# Variants of a Minibinder Against a Bacterial NTF2 Family Protein

The target was a nuclear transport factor 2 (NTF2) family protein from bacteria, possibly one domain of a longer chain.

Target sequence: METMDSLTAATADLMHRFNQVFLQHDATTLSSMIAQDCVIEKINPAPDGDRCVGRDACIALWTEIATAPGTHFDLEETCAMGNRAIIRWRFWSNEGTSIRGVNLMRVRDGLIVEAMGYVKGA

The starting design was a 66-residue minibinder.

Starting binder sequence: MSDEKLSDEEFDERFDKLIDDFDELLKDPDKAEERFNELEDGLEELPEIYRKQHGDSSVVRVVRLN

The predicted pose of the binder on its target:
Amino acid sequence: METMDSLTAATADLMHRFNQVFLQHDATTLSSMIAQDCVIEKINPAPDGDRCVGRDACIALWTEIATAPGTHFDLEETCAMGNRAIIRWRFWSNEGTSIRGVNLMRVRDGLIVEAMGYVKGA
Amino acid sequence: MSDEKLSDEEFDERFDKLIDDFDELLKDPDKAEERFNELEDGLEELPEIYRKQHGDSSVVRVVRLN
């Protein structure tokens, strides 16, 4: 009997692999992580954030973010709860400024289906 | 003993409520930092409920090394 349910463990592993995309600036593994019906709610523009819909669009967006020159993420905490996850992060721009944010993530069948992004303050 | 545990659907409902609460941050910029701080407390609460019902939640911390 595992000390953590196997669904939560699988989600945590998927989030770890997803986070490595941004830490390593290498988006080649996204193709194995993203559901066909994936939706991203972007942190901007106010008040609601634009939505990025579909696997190919989500891969393109996350690839652009992960490979943006001179930028850097600190992944502060990841918590998994069955098919749900919370990622807390800090983003550093190429000008050395930063913002902190959170992603509220959903997975299904080992693939990311939803990522809702929010930032602290303007 | 009655079953007071949250179902998976109820965890989804609580998670949806967190999303709704975070969506509201953008509508009141004068209070955004205070409200974000309040919602951060809620970000800890739901995982704690899950851990209590199902054993430990998986928490992966990224330690800054630079």

Structures and outcomes alike were computed, not measured: they are what a structure prediction model expects, and real binding may differ.

In the starting model, two binder helices lay across the target's strands. On helix 1, the acids D8, D12 and D16 faced target arginines R84 and R106, while F15, I19 and F22 covered a greasy strip including target I86, V102, L104 and M116. On helix 2, E40 paired with target R88 and K120, and L43, L46, P47 and Y50 lay over or near target M81. The tail after helix 2 ran beside target C79. Each variant below was compared with the parent, meaning the best design up to that point.

1. The first variant was E33I/L43A/V59I. On helix 2, E33 only brushed target K120 and L43 covered target I86 and V102; V59, in the tail, rested against target C79. Here's my read on E33I/L43A/V59I: probably a large loss in affinity. The parent stayed. In the model, I33 had no lasting contact, A43 just grazed target I86 and R88, and I59 touched T8, C79 and A80 lightly. Alanine's small side chain probably left the greasy patch poorly covered, though the three substitutions were not separated.

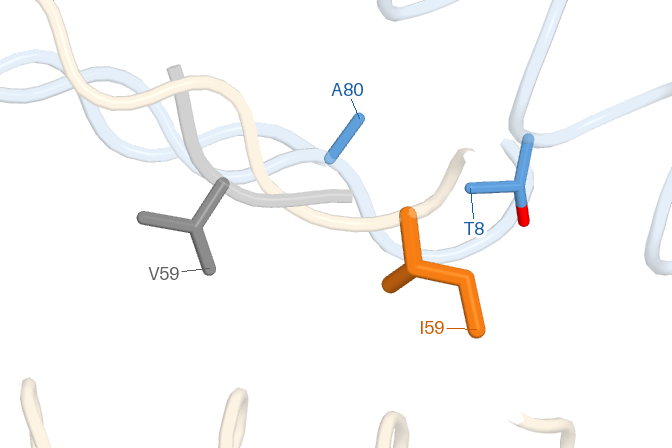
Close-up of V59I near target T8 and A80, with the old side chain in gray, the new one in orange and target residues in blue. These views use one predicted model apiece and draw its polar contacts as dashes; the text goes by what most predictions agree on, which may be fewer bonds.

2. The next variant was L18Y/S57G. L18, on helix 1, made slight contact with target L104, and S57, in the loop after helix 2, made slight contact with target M4. If the binder is given L18Y/S57G, it will likely bind the target better. This variant became the parent. Y18 had no lasting target contact, while G57 formed a backbone-to-backbone hydrogen bond with target D5. Binder F22 and L43 also reached target L104. The added backbone bond may have helped, but the contacts do not settle which substitution mattered.

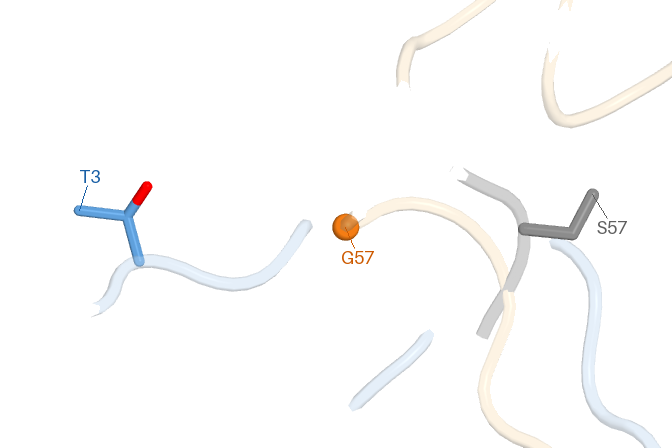
Close-up of S57G, with target T3 drawn.

3. I19L/V60L changed two greasy residues. I19, on helix 1, sat against target L104 and M116. V60, on the binder's strand, touched target M4, T8 and A12 and shared a backbone-to-backbone hydrogen bond with A80. The I19L/V60L variant looks like a much worse predicted binder than the running best, so the parent stayed. L19 kept its contacts and added target Y118, but L60 kept only A12 and lost the bond to A80. Losing that strand pairing is a plausible cause.

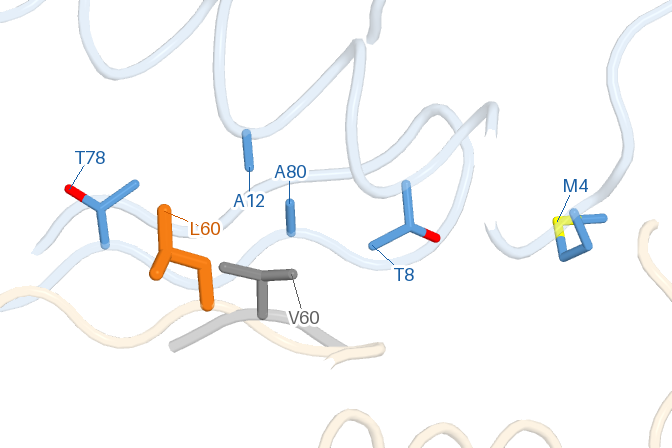
Close-up of V60L, with target M4, T8, A12, T78 and A80.

4. F22L/S58D came next. F22, on helix 1, lay against target V102, L104 and Y118; S58, in the loop, used its backbone to hydrogen-bond target T8. Here's my read on F22L/S58D: probably a large loss in affinity. The parent was kept. The model could not place this variant reliably, so its new contacts cannot be read. Leucine lacks the aromatic ring that faced Y118, which may have contributed.

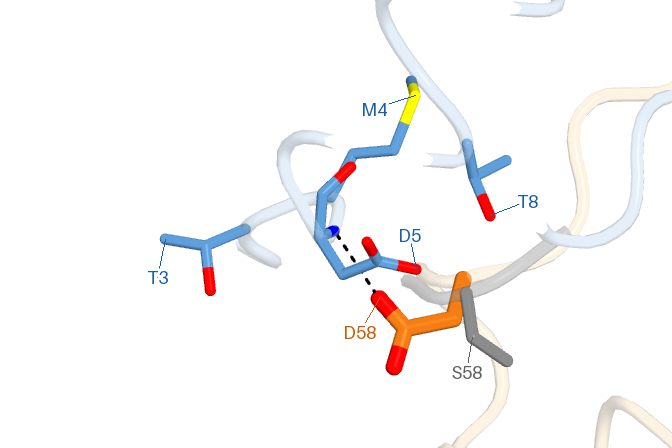
Close-up of S58D, with target T3, M4, D5 and T8.

5. P47Y/Y50Q altered the end of helix 2. The binder's P47 covered target C79 and M81, and Y50 covered M81 and G82. If the binder is given P47Y/Y50Q, it will likely bind the target much worse. The parent did not change. Again the predicted placement was too uncertain to interpret. Glutamine is more polar than tyrosine and probably suits the greasy M81 less well.

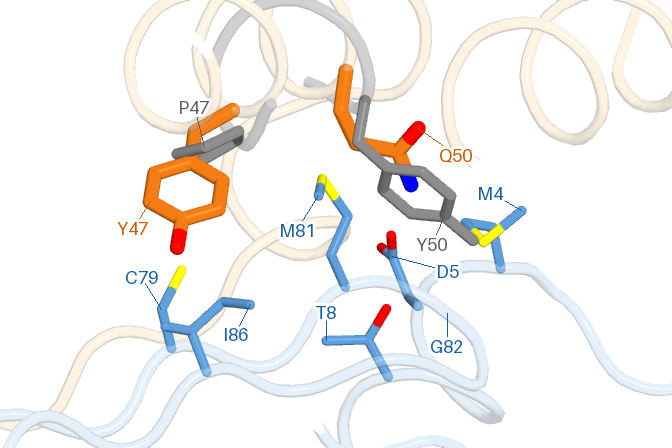
Close-up of P47Y and Y50Q, with target M4, D5, T8, C79, M81, G82 and I86.

6. L25M/N37D/E44Y changed three helical positions. L25 had no lasting target contact. N37 hydrogen-bonded target K120. E44 formed a salt bridge with target R88 but also sat near the like-charged E77. The L25M/N37D/E44Y variant looks like a better predicted binder than the running best, and it became the parent. D37 formed a salt bridge with K120, which binder E33 now also touched; M25 and Y44 had no lasting contacts. Opposite charges at D37 and K120 offer a reasonable explanation, but the three substitutions were tested together.

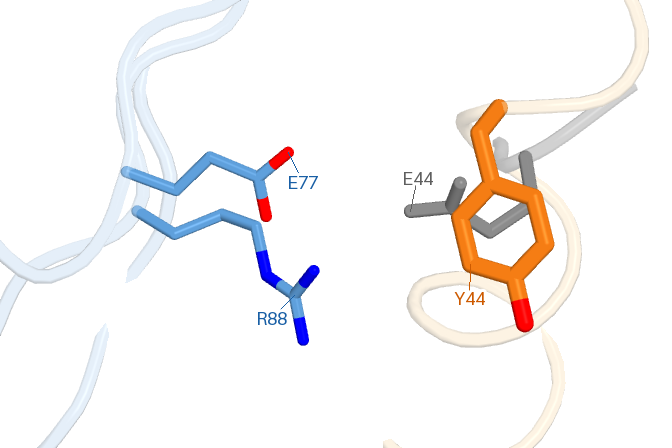
Close-up of E44Y, with target E77 and R88.

7. I19F/S58A returned to two earlier positions. I19 lay against target L104 and M116, and S58's backbone hydrogen-bonded target D5 and T8. Here's my read on I19F/S58A: probably a loss in affinity. The parent stayed. F19 kept both contacts, touched target E114 and gained a backbone hydrogen bond to Y118, while A58 kept both backbone bonds. These contacts do not explain the decline; phenylalanine's extra bulk may have fitted poorly.

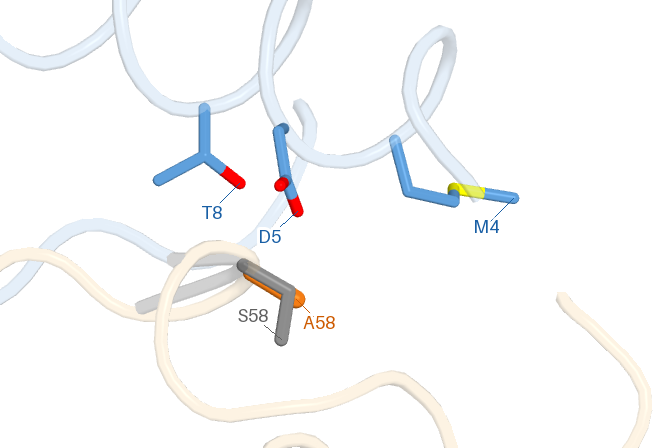
Close-up of S58A, with target M4, D5 and T8.

8. R61Y/L65V changed the binder's strand and the loop beyond it. R61 formed a salt bridge with target E77, though it sat near the like-charged R88, and L65 touched target L75. If the binder is given R61Y/L65V, it will likely bind the target much worse. The parent was retained. No dependable placement emerged. Tyrosine cannot supply the positive charge that faced E77, a likely part of the problem.

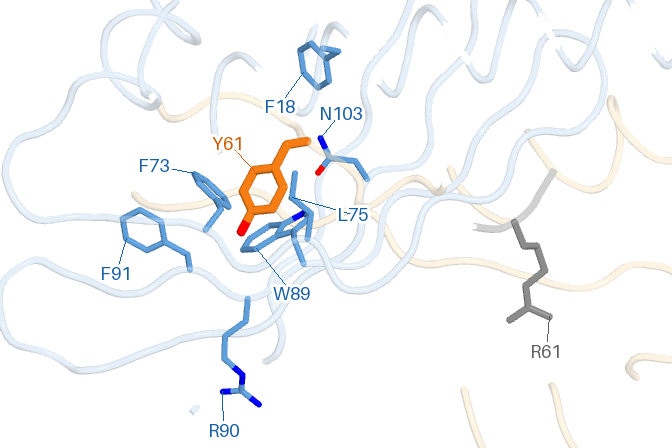
Close-up of R61Y, the variant laid onto the parent's pose, with target F18, F73, L75, W89, R90, F91 and N103.

9. In L46M/S58N, L46 on helix 2 had covered target M81, and S58 had made its backbone hydrogen bonds to target D5 and T8. The L46M/S58N variant looks like a much worse predicted binder than the running best, and the parent stayed. M46 scarcely reached M81. N58 gained contact with target M4 and D5, including a side-chain hydrogen bond to D5's backbone. Elsewhere, D8 lost its salt bridge with target R84 and D12 lost its one with R106. Those lost charge pairs may outweigh what N58 added.

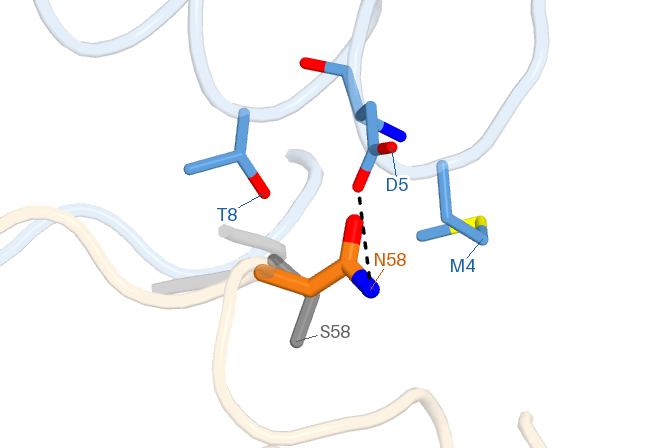
Close-up of S58N, with target M4, D5 and T8.

10. E33L/S58T followed. E33, on helix 2, lay alongside target K120, and S58 again held D5 and T8 through its backbone. Here's my read on E33L/S58T: probably a large loss in affinity. The parent was unchanged. The model gave no trustworthy placement. Leucine removes a negative charge beside the positive K120, which may have hurt, but threonine's share is unknown.

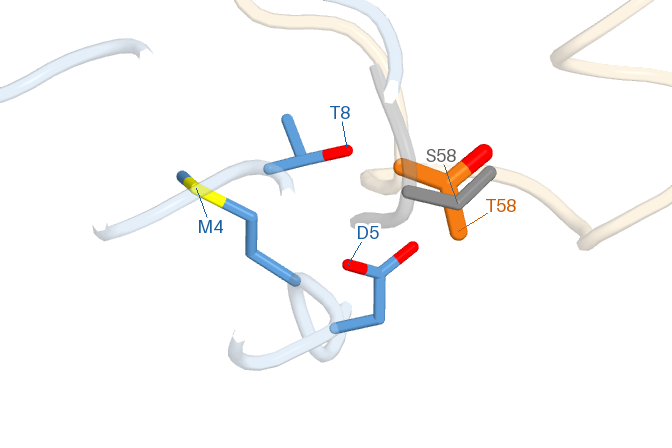
Close-up of S58T, with target M4, D5 and T8.

11. L26Y/L65Q replaced two leucines. L26, near the end of helix 1, touched target K42 and Y118; L65, in the final loop, touched target L75. If the binder is given L26Y/L65Q, it will likely bind the target better. It became the parent. Y26 met target I43, N44 and Y118, and its side chain hydrogen-bonded V119's backbone. Q65 hydrogen-bonded target H16 and N19 and paired with L75 through the backbone. Glutamine's polarity probably suits H16 and N19, though the two substitutions arrived together.

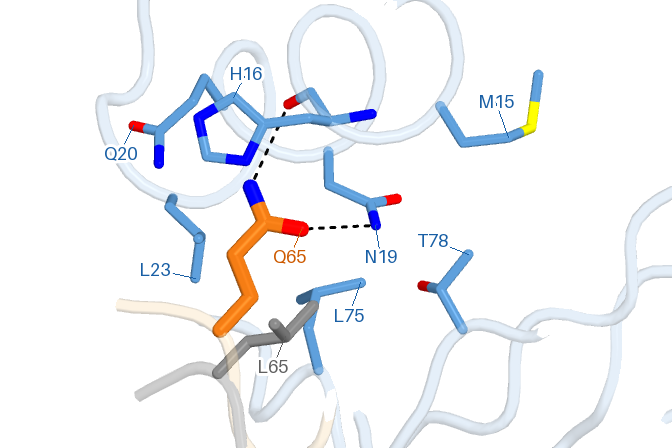
Close-up of L65Q, with target M15, H16, N19, Q20, L23, L75 and T78.

12. F22H/R61Q was tried next. F22 lay against target V102 and Y118, while R61 formed its salt bridge with target E77 and touched C79. The F22H/R61Q variant looks like a much worse predicted binder than the running best. The parent stayed. H22 kept Y118 but lost V102, and Q61 kept only E77, now through a hydrogen bond. Histidine is more polar than phenylalanine and probably suits V102 less; neutral glutamine may also have cost something.

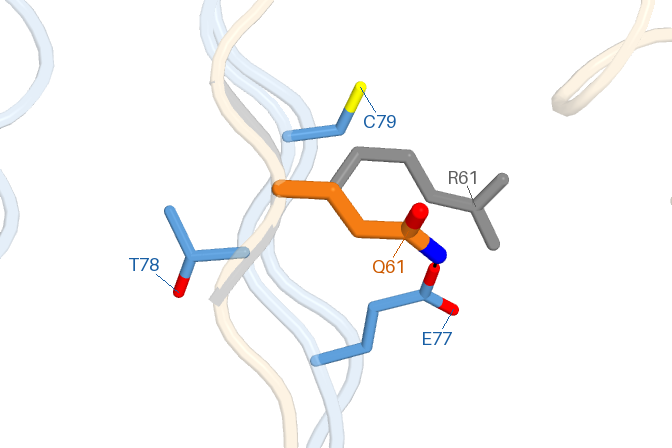
Close-up of R61Q, with target E77, T78 and C79.

13. D16H/Y50E/R61Y touched three contact positions. D16 formed a salt bridge with target R106, Y50 covered target M81 and G82, and R61 paired with target E77. Here's my read on D16H/Y50E/R61Y: probably a large loss in affinity. The parent held. The variant had no reliable predicted placement. D16H and R61Y each removed a charge opposite to its target partner's, a plausible cause that the grouping leaves unproven.

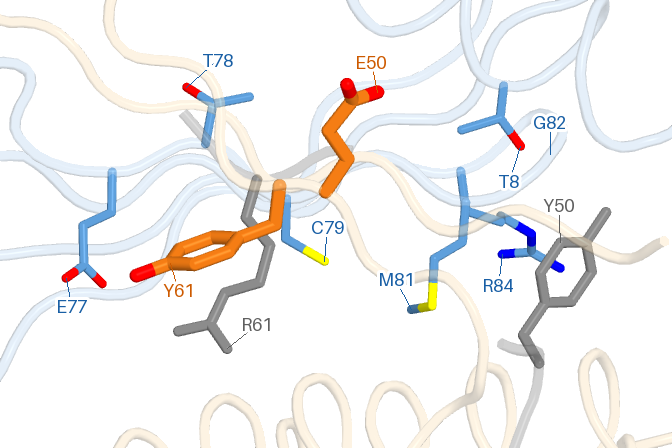
Close-up of Y50E and R61Y, with target T8, E77, T78, C79, M81, G82 and R84.

14. Y26A/Y44P/R61H came next. Y26 met target I43, N44, Y118 and V119; Y44 hydrogen-bonded target E77 and touched C79 and R88; R61 paired with E77. If the binder is given Y26A/Y44P/R61H, it will likely bind the target much worse. The parent was kept. The whole pose shifted. A26 and P44 retained only faint contacts, H61 kept a hydrogen bond to E77, and D8 lost its hold on target R84. Alanine and proline are smaller than tyrosine and probably left contacts unfilled.

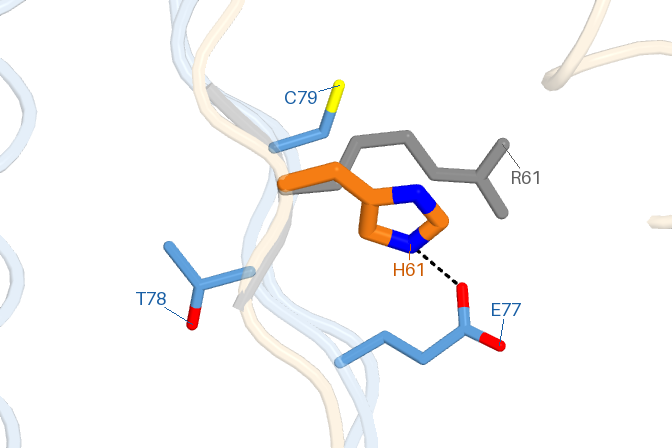
Close-up of R61H, with target E77, T78 and C79.

15. Y26Q/G57L/S58A combined one helix position with two in the loop. Y26 had the contacts just described, G57 lightly touched target D5 and T8, and S58's backbone bonded both. The Y26Q/G57L/S58A variant looks like neither a better nor a worse predicted binder than the running best. The parent stayed. Q26 kept only Y118, L57 lay against D5, and A58 kept its bond to T8 but not D5. The new leucine contact may have offset some losses.

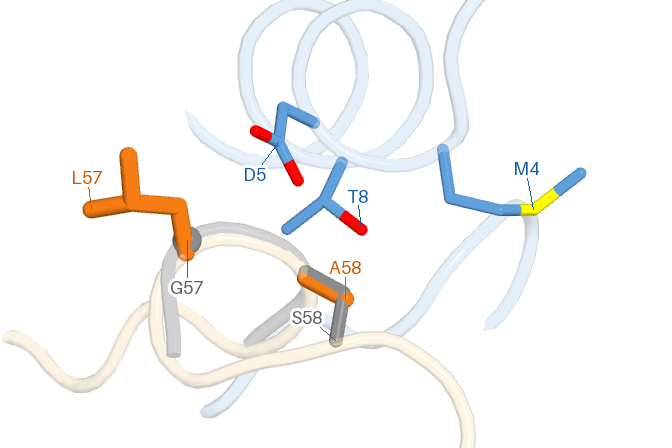
Close-up of G57L and S58A, with target M4, D5 and T8.

16. R61F/R64K altered two basic residues. R61 paired with target E77 and touched C79; R64 bonded target E76 backbone to backbone. Here's my read on R61F/R64K: probably a loss in affinity. The parent stayed. F61 still touched E77 and C79 but had no charge to offer E77, the likeliest weakness. K64 kept its backbone bond, while D8 lost its contacts with target R84.

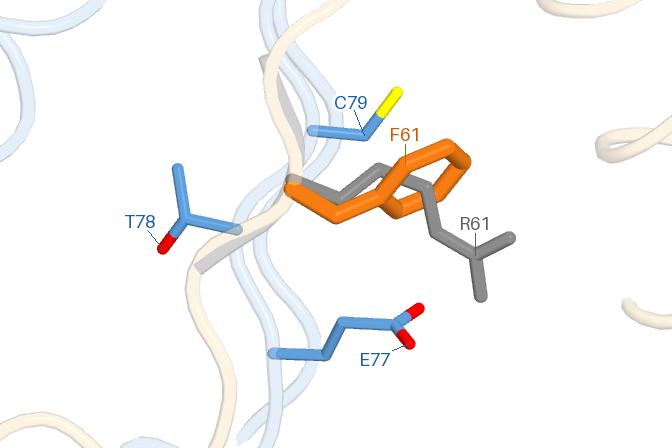
Close-up of R61F, with target E77, T78 and C79.

The best design overall was therefore the L26Y/L65Q variant, which also carried L18Y/S57G and L25M/N37D/E44Y. It was predicted to bind far better than the starting design.

Final binder sequence: MSDEKLSDEEFDERFDKYIDDFDEMYKDPDKAEERFDELEDGLYELPEIYRKQHGDGSVVRVVRQN

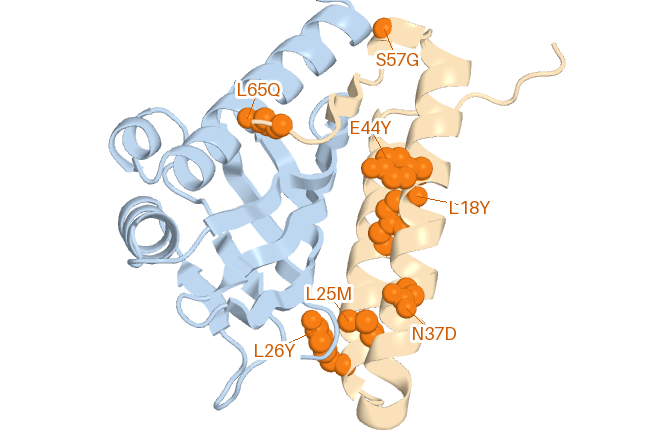
The whole final complex, with the target in pale blue, the binder in pale orange and the side chains that differ from the start as orange spheres.

What does this target want from a binder? The predictions favor acids on helix 1, at D8, D12 and D16, facing target R84 and R106, and acids on helix 2, at E33, D37 and E40, near target K120 and R88. They favor an arginine at 61 opposite target E77: tyrosine, glutamine, histidine and phenylalanine there all came with predicted losses, though always beside other substitutions.

Greasy residues are favored along the middle: I19, F22, L43, L46, P47 and Y50 against target V102, L104, M116, I86 and M81. Smaller or more polar replacements are best avoided, and even similar ones, such as I19L or L46M, appeared only in losing variants. V60 looks worth keeping for its strand pairing with target A80.

At the tail, a polar Q65 suits target H16 and N19. Position 58 works mainly through its backbone. Alanine there appeared in one weaker variant and one equal one, whereas aspartate, asparagine and threonine appeared only in much weaker ones. Position 26 is less certain: tyrosine arrived with a gain, glutamine with no change and alanine with a large loss. Because every variant combined substitutions, these are leads to test singly, not settled rules.